The target is an ATP-cone domain-containing protein from the Microgenomates group.

Target sequence: MKLWYDIEAMELMIRKRNGNLEPYDAEKIVRVTTAAGLRPIDASELAEKVTRWIELQAKKNPQVTSIQIRDKVFKELEKVNKYASGLYAWYQNLKDKKYTARD

Starting antibody Fv, with the heavy and light chains each numbered sequentially: VH: QVQLQQSGAEVKKPGESLKISCKGSGYSFTLYPIGWVRQMPGKGLEWMGIIDPDESSSRYSPSFQGQVTISADKSISTAYMQWSSLKASDTAMYYCARDPELDEDDDFFDNLFAFDIWGQGTMVTVSS VL: DIQMTQSPSTLSASVGDRVTITCRASQSIYNELAWYQQKPGKAPKLLIYQAYTLQSGVPSRFSGSESGTEFTLTISSLQPDDFATYYCQQILKLPLTFGQGTKLEIK

Computed backbone of the complex, before any changes:
């Protein structure tokens, strides 16, 4: 009983592009999708969908990557708001270039 | 030394075209967005738009969409703002400004749009 | 669009005073707010971003705070160099928007 609860309560870790591990933070998804144009409630609902997806992925493959999360967020945005998905992609393209150049 | 150098003051007549420039130096120009800000005489700051100078992809404030063109030439580290037909109401100071460096530890969740480095401004005067 | 409302429009103060300038967002912007200082004839200068993070080289007498949609810039002990106009800017989403400014004048 307690063992099963502890397993489900395990902190989700994501592998960053630099190889480091970081705790998953769903609030970052809420913030970035709100910035892309979603109402806060819709951004929270999207973040909940992504969180559930990450939990399932972590059971299959223990190293969920930040890139996988980014791609999942984009797919969910495309389903609900085309403008927001476009602006999100614009933000992520800026980030990708800066990260790659620092390597 | 990181800086943005803008082109000199302009005195124009209504209906004339104009292209002003913003040259970045001392940093990797294509890695940082360039924003444009208008300040009408005695008034506050207004965000006009922003460009990714690597892709020349721009986003505009709705108030300025269709009124100006923001562009860049990355081969000379220069961003531009262009009017096809100036109006007297375009009389203002125009600033370019750089979006700051991203947090190295954050892969994709940081969308900071603050401006850490500003050009000196280009005064544009449009009068008959 | 997110409107930013600054108050007061003008503030008179003396050297050594504690000064507070307020900016209110029309909706939640989390901590995504920047403060700028502008002196006559000069470009704006970034003071604070993300509501309370001091930009490099900015004196520690400047600080920022937030409560809900209300943001405050505080100067703990006013210096002669601090007489300027101050702008807030929401940096959450496009279009980026500035407050109308607060002019800080010598009393």
């Amino acid at each position: 009983m307690k063992l099963w609860y502890d397993i489900e309560a395990m902190e989700l870790m994501i592998r960053k592009r630099n190889g480091n591990l970081e705790p998953y933070d769903a609030e970052k998804i809420v913030r970035v999708t709100t910035a892309a144009g979603l109402r806060p409630i819709d951004a929270s609902e999207l973040a909940e969908k992504v969180t559930r997806w990450i939990e399932l992925q972590a059971k299959k493959n223990p190293q969920v990557t930040s890139i996988q999360i980014r791609d999942k967020v984009f797919k969910e945005l495309e389903k609900v708001n085309k403008y927001a998905s476009g602006l999100y992609a614009w933000y992520q393209n800026l980030k990708d270039k800066k990260y790659t150049a620092r390597d | 030394q990181v800086q943005l150098q803008q082109s000199g003051a302009e005195v124009k007549k209504p209906g004339e075209s104009l292209k002003i420039s913003c040259k970045g130096s001392g940093y990797s120009f294509t890695l940082y967005p360039i924003g444009w800000v208008r300040q009408m005489p005695g008034k506050g700051l207004e965000w006009m738009g922003i460009i990714d100078p690597d892709e020349s992809s721009s986003r505009y404030s709705p108030s300025f969409q269709g009124q100006v063109t923001i562009s860049a030439d990355k081969s000379i580290s220069t961003a531009y703002m262009q009017w096809s037909s100036l109006k007297a109401s375009d009389t203002a100071m125009y600033y370019c400004a750089r979006d700051p460096e991203l947090d190295e530890d954050d892969d994709f969740f940081d969308n900071l749009f603050a401006f850490d480095i500003w050009g000196q401004g280009t005064m544009v005067t449009v009068s008959s | 669009d997110i409107q930013m409302t600054q108050s007061p429009s003008t503030l008179s103060a003396s050297v050594g005073d504690r000064v507070t300038i307020t900016c209110r967002a029309s909706q939640s912007i989390y901590n995504e707010l920047a403060w700028y200082q502008q002196k006559p004839g000069k470009a704006p200068k970034l003071l604070i971003y993300q509501a309370y993070t001091l930009q490099s080289g900015v004196p520690s007498r400047f600080s920022g705070s937030e409560s809900g949609t209300e943001f405050t810039l505080t100067i703990s002990s006013l210096q002669p160099d601090d007489f300027a106009t101050y702008y807030c800017q929401q940096i959450l989403k496009l279009p980026l928007t500035f407050g109308q400014g607060t002019k800080l004048e010598i009393k």

All structures and effects described here come from computation, and none has been measured by experiment.

Step 1. Here is the call for light Y30G: predicted binding is down relative to the starting design, which remains the reference. In CDR-L1, light Y30 rests against R31 on a target helix. Glycine keeps no steady contact, and neighboring light N31 loses its hydrogen bond to the same arginine. The ring probably both covers the arginine's long side chain and helps hold it where the loop's polar groups can reach it.

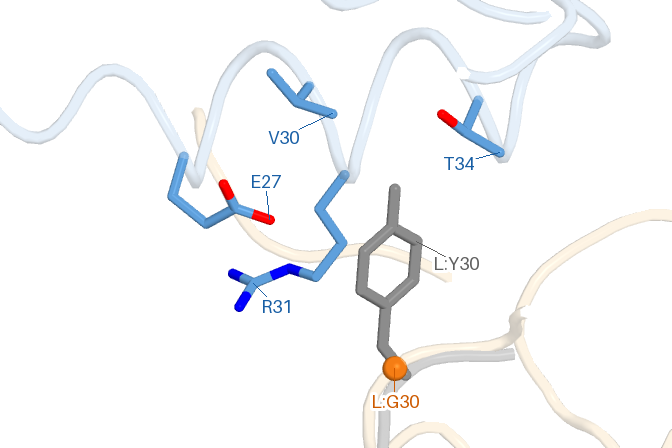
Light Y30G near target E27, V30, R31 and T34, with the old side chain in gray, the new one in orange and target residues in blue. Only one of the repeated predictions is pictured each time, with dashes for its possible hydrogen bonds; the text goes by what most predictions agree on, which may be fewer bonds.

Step 2. Evaluation of light L92Y predicts that it helps binding. The leucine in CDR-L3 contacts only target A35, whereas tyrosine lies against both R31 and A35 and hydrogen bonds to their backbone. A ring tipped with a hydroxyl seems well suited to this stretch of helix, offering a broad surface and a polar anchor together. Contacts also shift in CDR-H3, where heavy D107 takes over from heavy D106 at target K28 and K95. This design becomes the reference.

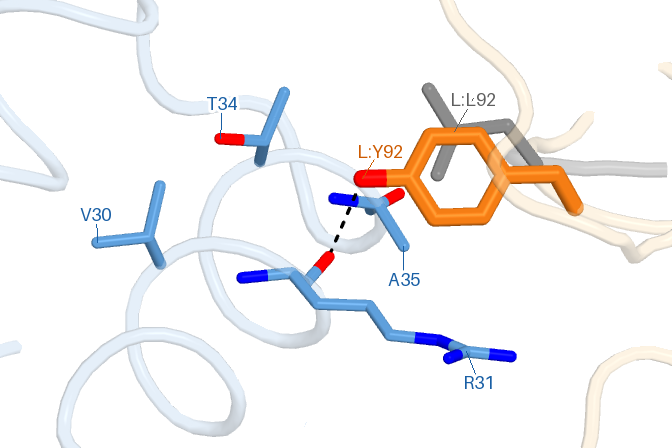
Light L92Y with target V30, R31, T34 and A35.

Step 3. Against the reference, the heavy F108Y variant ties on predicted affinity. The CDR-H3 phenylalanine contacts target S66 and I69 and makes a backbone hydrogen bond to Q92. Tyrosine adds contact with target K28, I29 and R70, but that bond disappears and heavy F109 loses touch with I29. The gains and losses appear to cancel, and the phenylalanine stays.

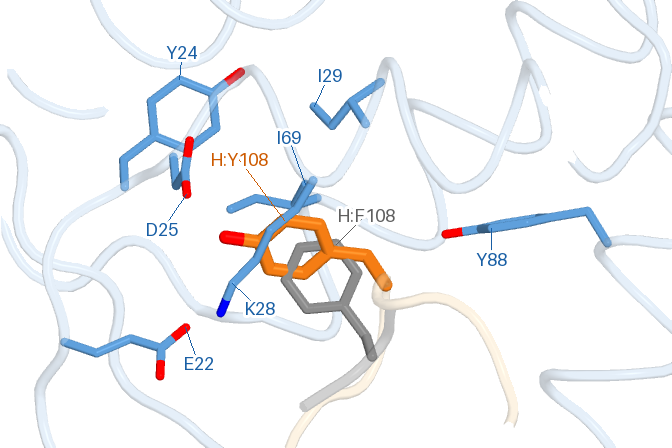
Heavy F108Y among target residues including K28, I29, I69 and Y88.

Step 4. Flagging heavy P100Q + light L94M: predicted to be tighter than the reference. Heavy position 100, in CDR-H3, only grazes target K98 before and after. In CDR-L3, the leucine contacts target L87, while methionine extends over L87, W90 and Y91. A longer, flexible hydrophobic side chain plausibly fits this aromatic helix face better, although neither edit is tried alone, so the credit cannot be assigned. Heavy E55 loses a hydrogen bond to target N93, and heavy D106 loses contact with K16. Both edits enter the reference.

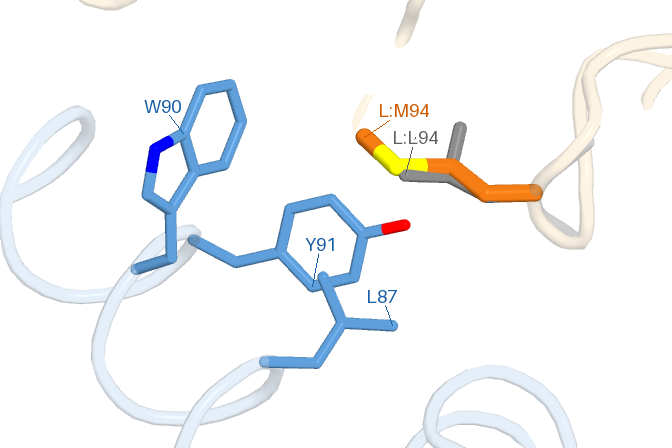
Light L94M with target L87, W90 and Y91.

Step 5. For heavy D52L, the call is a drop in predicted binding. This CDR-H2 aspartate sits against target W90 and L94, hydrogen bonds to N93 and forms a salt bridge with K97. Leucine preserves the nonpolar contacts but can make neither polar interaction. Heavy E55 picks up a salt bridge to K97, while heavy P33, D54 and S57 each give up an interaction on this helix. The site seems to need the carboxylate despite its hydrophobic neighbors, and the aspartate is kept.

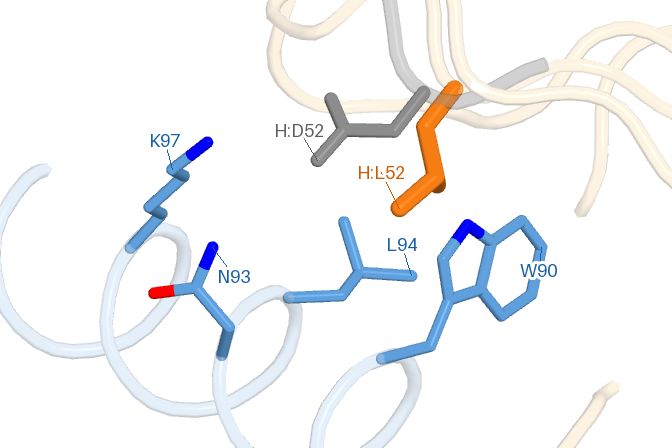
Heavy D52L with target W90, N93, L94 and K97.

Step 6. When light Y92L is evaluated, it hurts modelled binding. Restoring the original leucine removes the hydrogen bonds to the target backbone at R31 and A35 and leaves contact with A35 alone. Light Y30 gains contact with target E27, apparently without making up the difference. The reversal agrees with step 2, and the tyrosine stays.

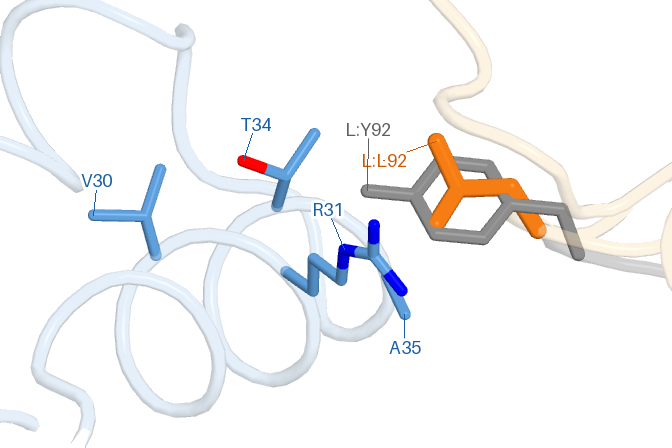
Light Y92L with target V30, R31, T34 and A35.

Step 7. Compared with the reference, heavy D107K loses on predicted affinity. The CDR-H3 aspartate makes a backbone hydrogen bond to target K95, which the lysine only brushes. Heavy D110 now bonds to K95 and heavy D106 contacts K16, so the loop finds some replacements. Charge is the likely problem, since the edit puts a positive side chain near target K16, K28 and K95. It is not carried forward.

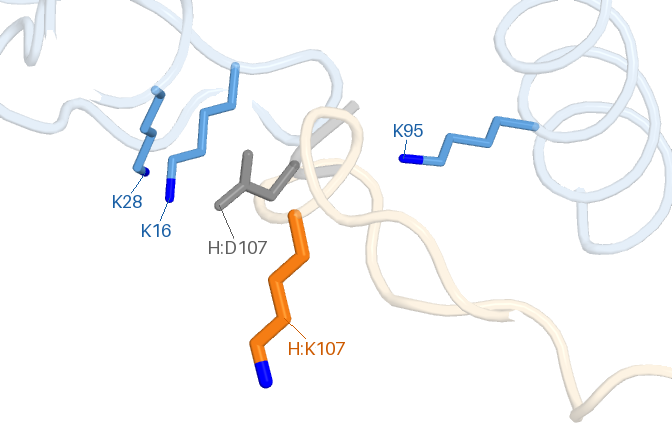
Heavy D107K with target K16, K28 and K95.

Step 8. Heavy E55D is flagged as probably indistinguishable from the reference in predicted binding. The glutamate in CDR-H2 has only marginal contact with target N93 and K97, and the shorter aspartate just skims N93. Elsewhere, heavy T30, E101 and L112 gain interactions with the same helix, while heavy S57 loses its backbone hydrogen bond to W90. These shifts bring no clear net benefit, so the reference stands.

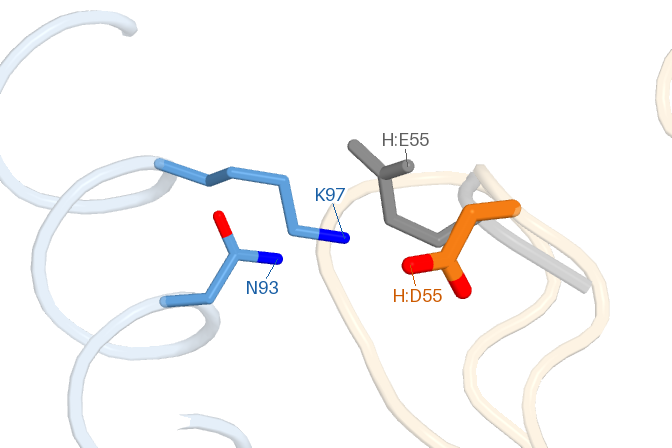
Heavy E55D with target N93 and K97.

Step 9. The call on heavy E55A is that predicted binding is flat. Alanine removes the charge and most of the side chain, leaving a faint contact with target K97. Together with step 8, this suggests that heavy position 55 contributes little, unlike heavy D52 in the same loop. Being near a lysine is not enough to make an acidic residue useful. The reference keeps its glutamate.

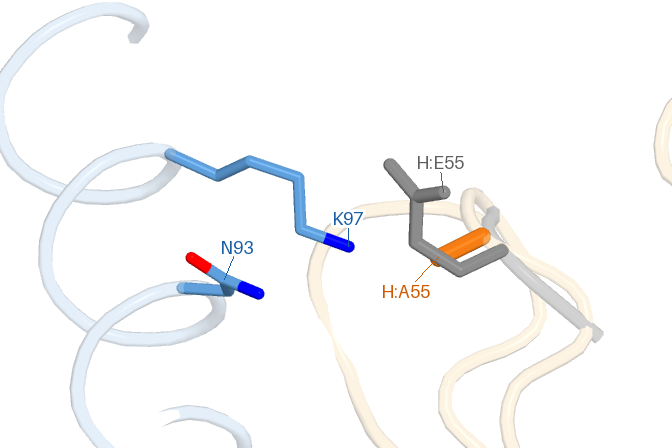
Heavy E55A with target N93 and K97.

Step 10. Evaluating heavy S57R shows that it hurts computed binding. The CDR-H2 serine hydrogen bonds to target W90 through both its backbone and its side chain. Arginine retains the backbone bond and leans on the tryptophan, but the side-chain bond is gone. A small hydroxyl appears to serve this spot better than a long, positively charged group, and the serine remains.

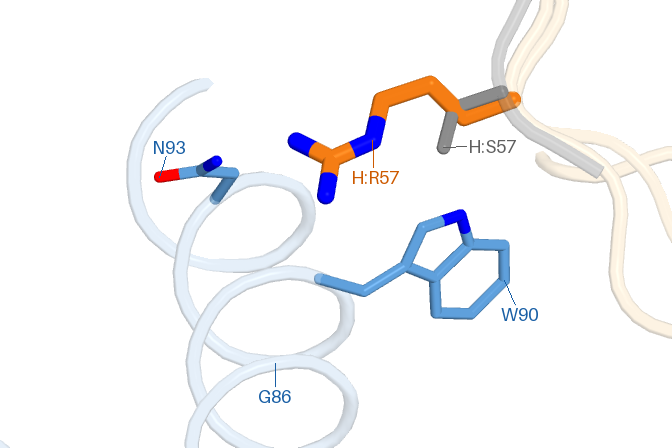
Heavy S57R with target G86, W90 and N93.

Step 11. Against the reference, the light Y92N variant loses on expected affinity. Asparagine can hydrogen bond in principle, but here it makes only glancing contact with target A35, and the tyrosine's interactions with R31 and the helix backbone vanish. With leucine also falling short, the position seems to need reach and ring surface along with a polar tip. The tyrosine is retained.

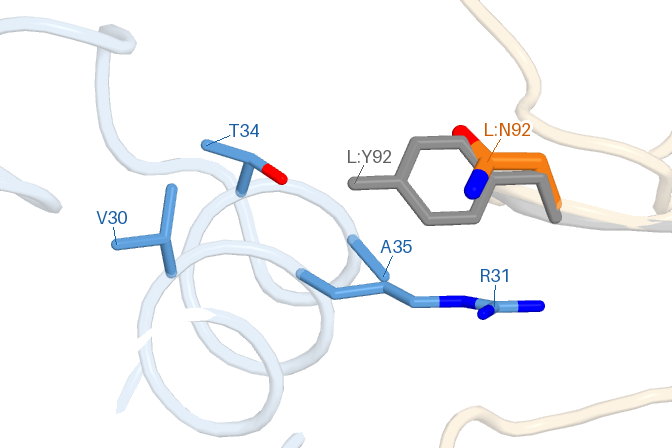
Light Y92N with target V30, R31, T34 and A35.

Step 12. Flagging heavy D110G + light Y30G: probably looser than the reference, by prediction. Heavy position 110, in CDR-H3, has only slight target contact as either aspartate or glycine. Light Y30 now hydrogen bonds to target E27 as well as covering R31, and glycine gives up nearly all of this. Light N31 again loses its bond to R31, though heavy D107 gains a salt bridge with K16. Step 1 suggests that light Y30G could account for the loss, leaving the effect of heavy D110G unknown. Neither is kept.

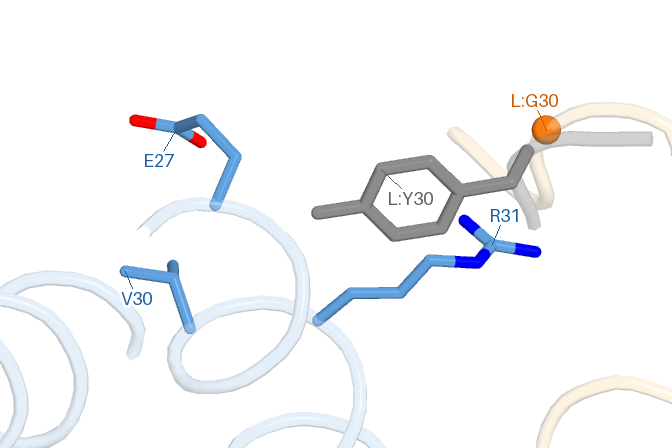
Light Y30G with target E27, V30 and R31.

Step 13. Here is the call for heavy L31V + heavy I50F: predicted binding is about level. In CDR-H1, valine keeps the leucine's contact with target A101 and trades K97 for K98. In CDR-H2, phenylalanine meets target W90 as isoleucine does, but heavy P33, D52 and S57 each lose an interaction with that tryptophan, perhaps crowded by the ring. Meanwhile heavy D99 gains a salt bridge with target K98, and heavy L102 reaches Y99 and R102. The edits could be neutral or offsetting, and the reference is unchanged.

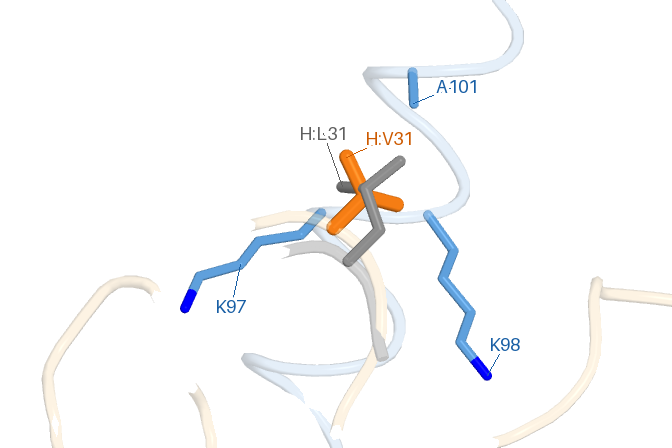
Heavy L31V with target K97, K98 and A101.

Step 14. On evaluation, heavy F109Y + light Y92L hurts predicted binding. The CDR-H3 phenylalanine contacts target K28 and V32, and tyrosine keeps only K28. Light L92 once more lacks the hydrogen bonds to the target backbone and the contact with R31, while heavy D110 gains a backbone bond to K95. Because light Y92L is unfavorable alone in step 6, the result says little about heavy F109Y. Both edits are dropped.

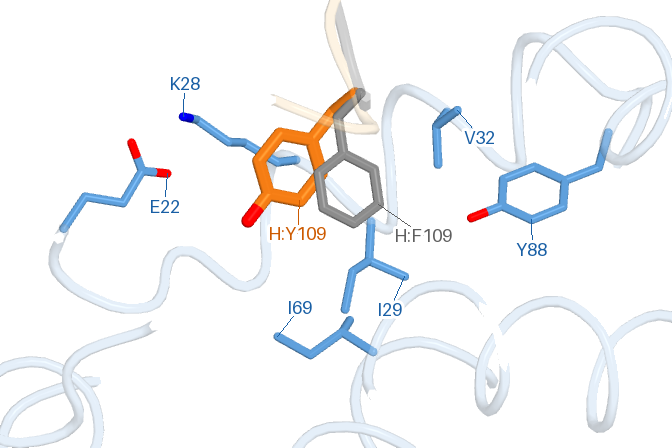
Heavy F109Y among target residues including K28, I29, V32 and Y88.

Step 15. Set against the reference, heavy P33A wins on predicted affinity. The CDR-H1 proline lies against target W90 and L94, and alanine scarcely reaches either, so local contacts do not explain the result. The gains are in CDR-H3, where heavy D99 forms a salt bridge with target K98 and heavy L102 contacts Y99 and R102. Removing the rigid proline may let the loops settle differently, although the same gains appear in step 13 without a net benefit. The alanine joins the reference.

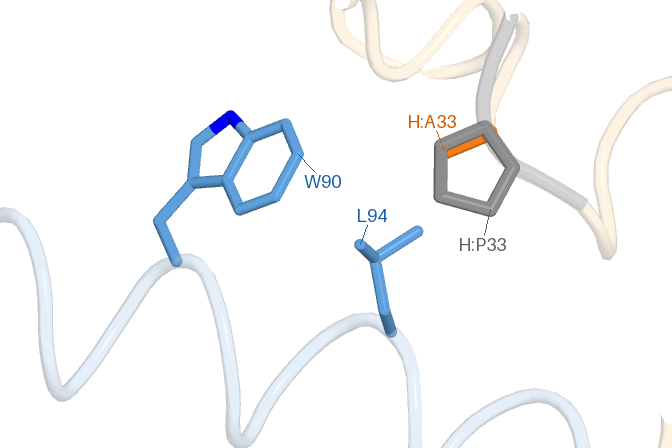
Heavy P33A with target W90 and L94.

Step 16. Heavy E55D + heavy N111K is flagged as likely to match the reference in modelled binding. Heavy position 55 goes from a faint contact with target N93 to no steady contact. In CDR-H3, lysine keeps the asparagine's contact with target Y91 and adds A35, and heavy T30 gains a backbone hydrogen bond to K97. In exchange, heavy D110 loses its salt bridge with target R31, and heavy S57 and D103 lose backbone bonds to W90 and R102. The trade appears even, and neither edit is adopted.

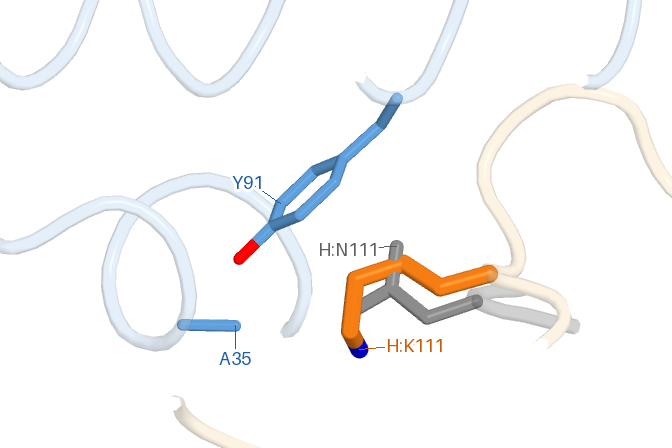
Heavy N111K with target A35 and Y91.

Step 17. The call for light Y30I is that predicted binding goes down. Isoleucine still contacts target R31 but loses the tyrosine's contact and hydrogen bond with E27. Light N31 also loses its hydrogen bond to R31, and light E32 its salt bridge. Since glycine likewise disturbs the bonding to this arginine, the tyrosine seems to organize the CDR-L1 contacts in a way that hydrophobic bulk alone cannot. The reference keeps it.

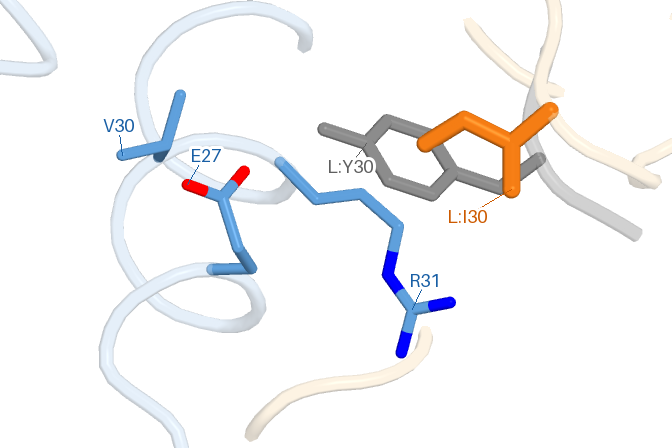
Light Y30I with target E27, V30 and R31.

The best design overall is the reference from step 15, carrying heavy P33A + heavy P100Q + light L92Y + light L94M. It is predicted to bind far better than the starting design, and its interface is modelled with confidence.

Final sequence: VH: QVQLQQSGAEVKKPGESLKISCKGSGYSFTLYAIGWVRQMPGKGLEWMGIIDPDESSSRYSPSFQGQVTISADKSISTAYMQWSSLKASDTAMYYCARDQELDEDDDFFDNLFAFDIWGQGTMVTVSS VL: DIQMTQSPSTLSASVGDRVTITCRASQSIYNELAWYQQKPGKAPKLLIYQAYTLQSGVPSRFSGSESGTEFTLTISSLQPDDFATYYCQQIYKMPLTFGQGTKLEIK

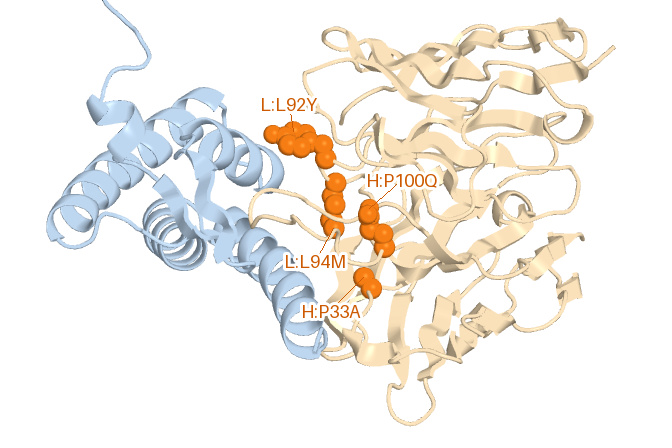
The final complex, with the target in pale blue, the binder in pale orange and side chains that differ from the start as orange spheres.

On the target helix bearing E27, R31 and A35, the predictions favor tyrosines at light 30 and light 92, each combining ring contact with hydrogen bonding. Light N31 and E32 complete the polar contacts around R31. Glycine or isoleucine at light 30, and leucine or asparagine at light 92, are best avoided.

On the helix running from target L87 to K98, the predictions favor hydrophobic cover with well-placed polar groups. Light M94, supported only together with heavy Q100, joins heavy I50 and F113 around the L87, W90 and Y91 patch. Aspartate at heavy 52, paired with target K97, is preferred to leucine, and serine at heavy 57 to arginine. Alanine is favored over proline at heavy 33 despite making less contact, while heavy 55 tolerates glutamate, aspartate or alanine.

For CDR-H3, the predictions favor keeping acidic side chains toward the target's basic surface: in the final model, heavy D99, D105, D107 and D110 pair with target K98, K16, K28 and R31, respectively. Of these, only heavy D107 is edited alone, and lysine there is disfavored. Either phenylalanine or tyrosine suits heavy 108 beside target I69. Throughout, the predictions give little reason to add bulk or contact at the cost of an existing side-chain hydrogen bond or salt bridge.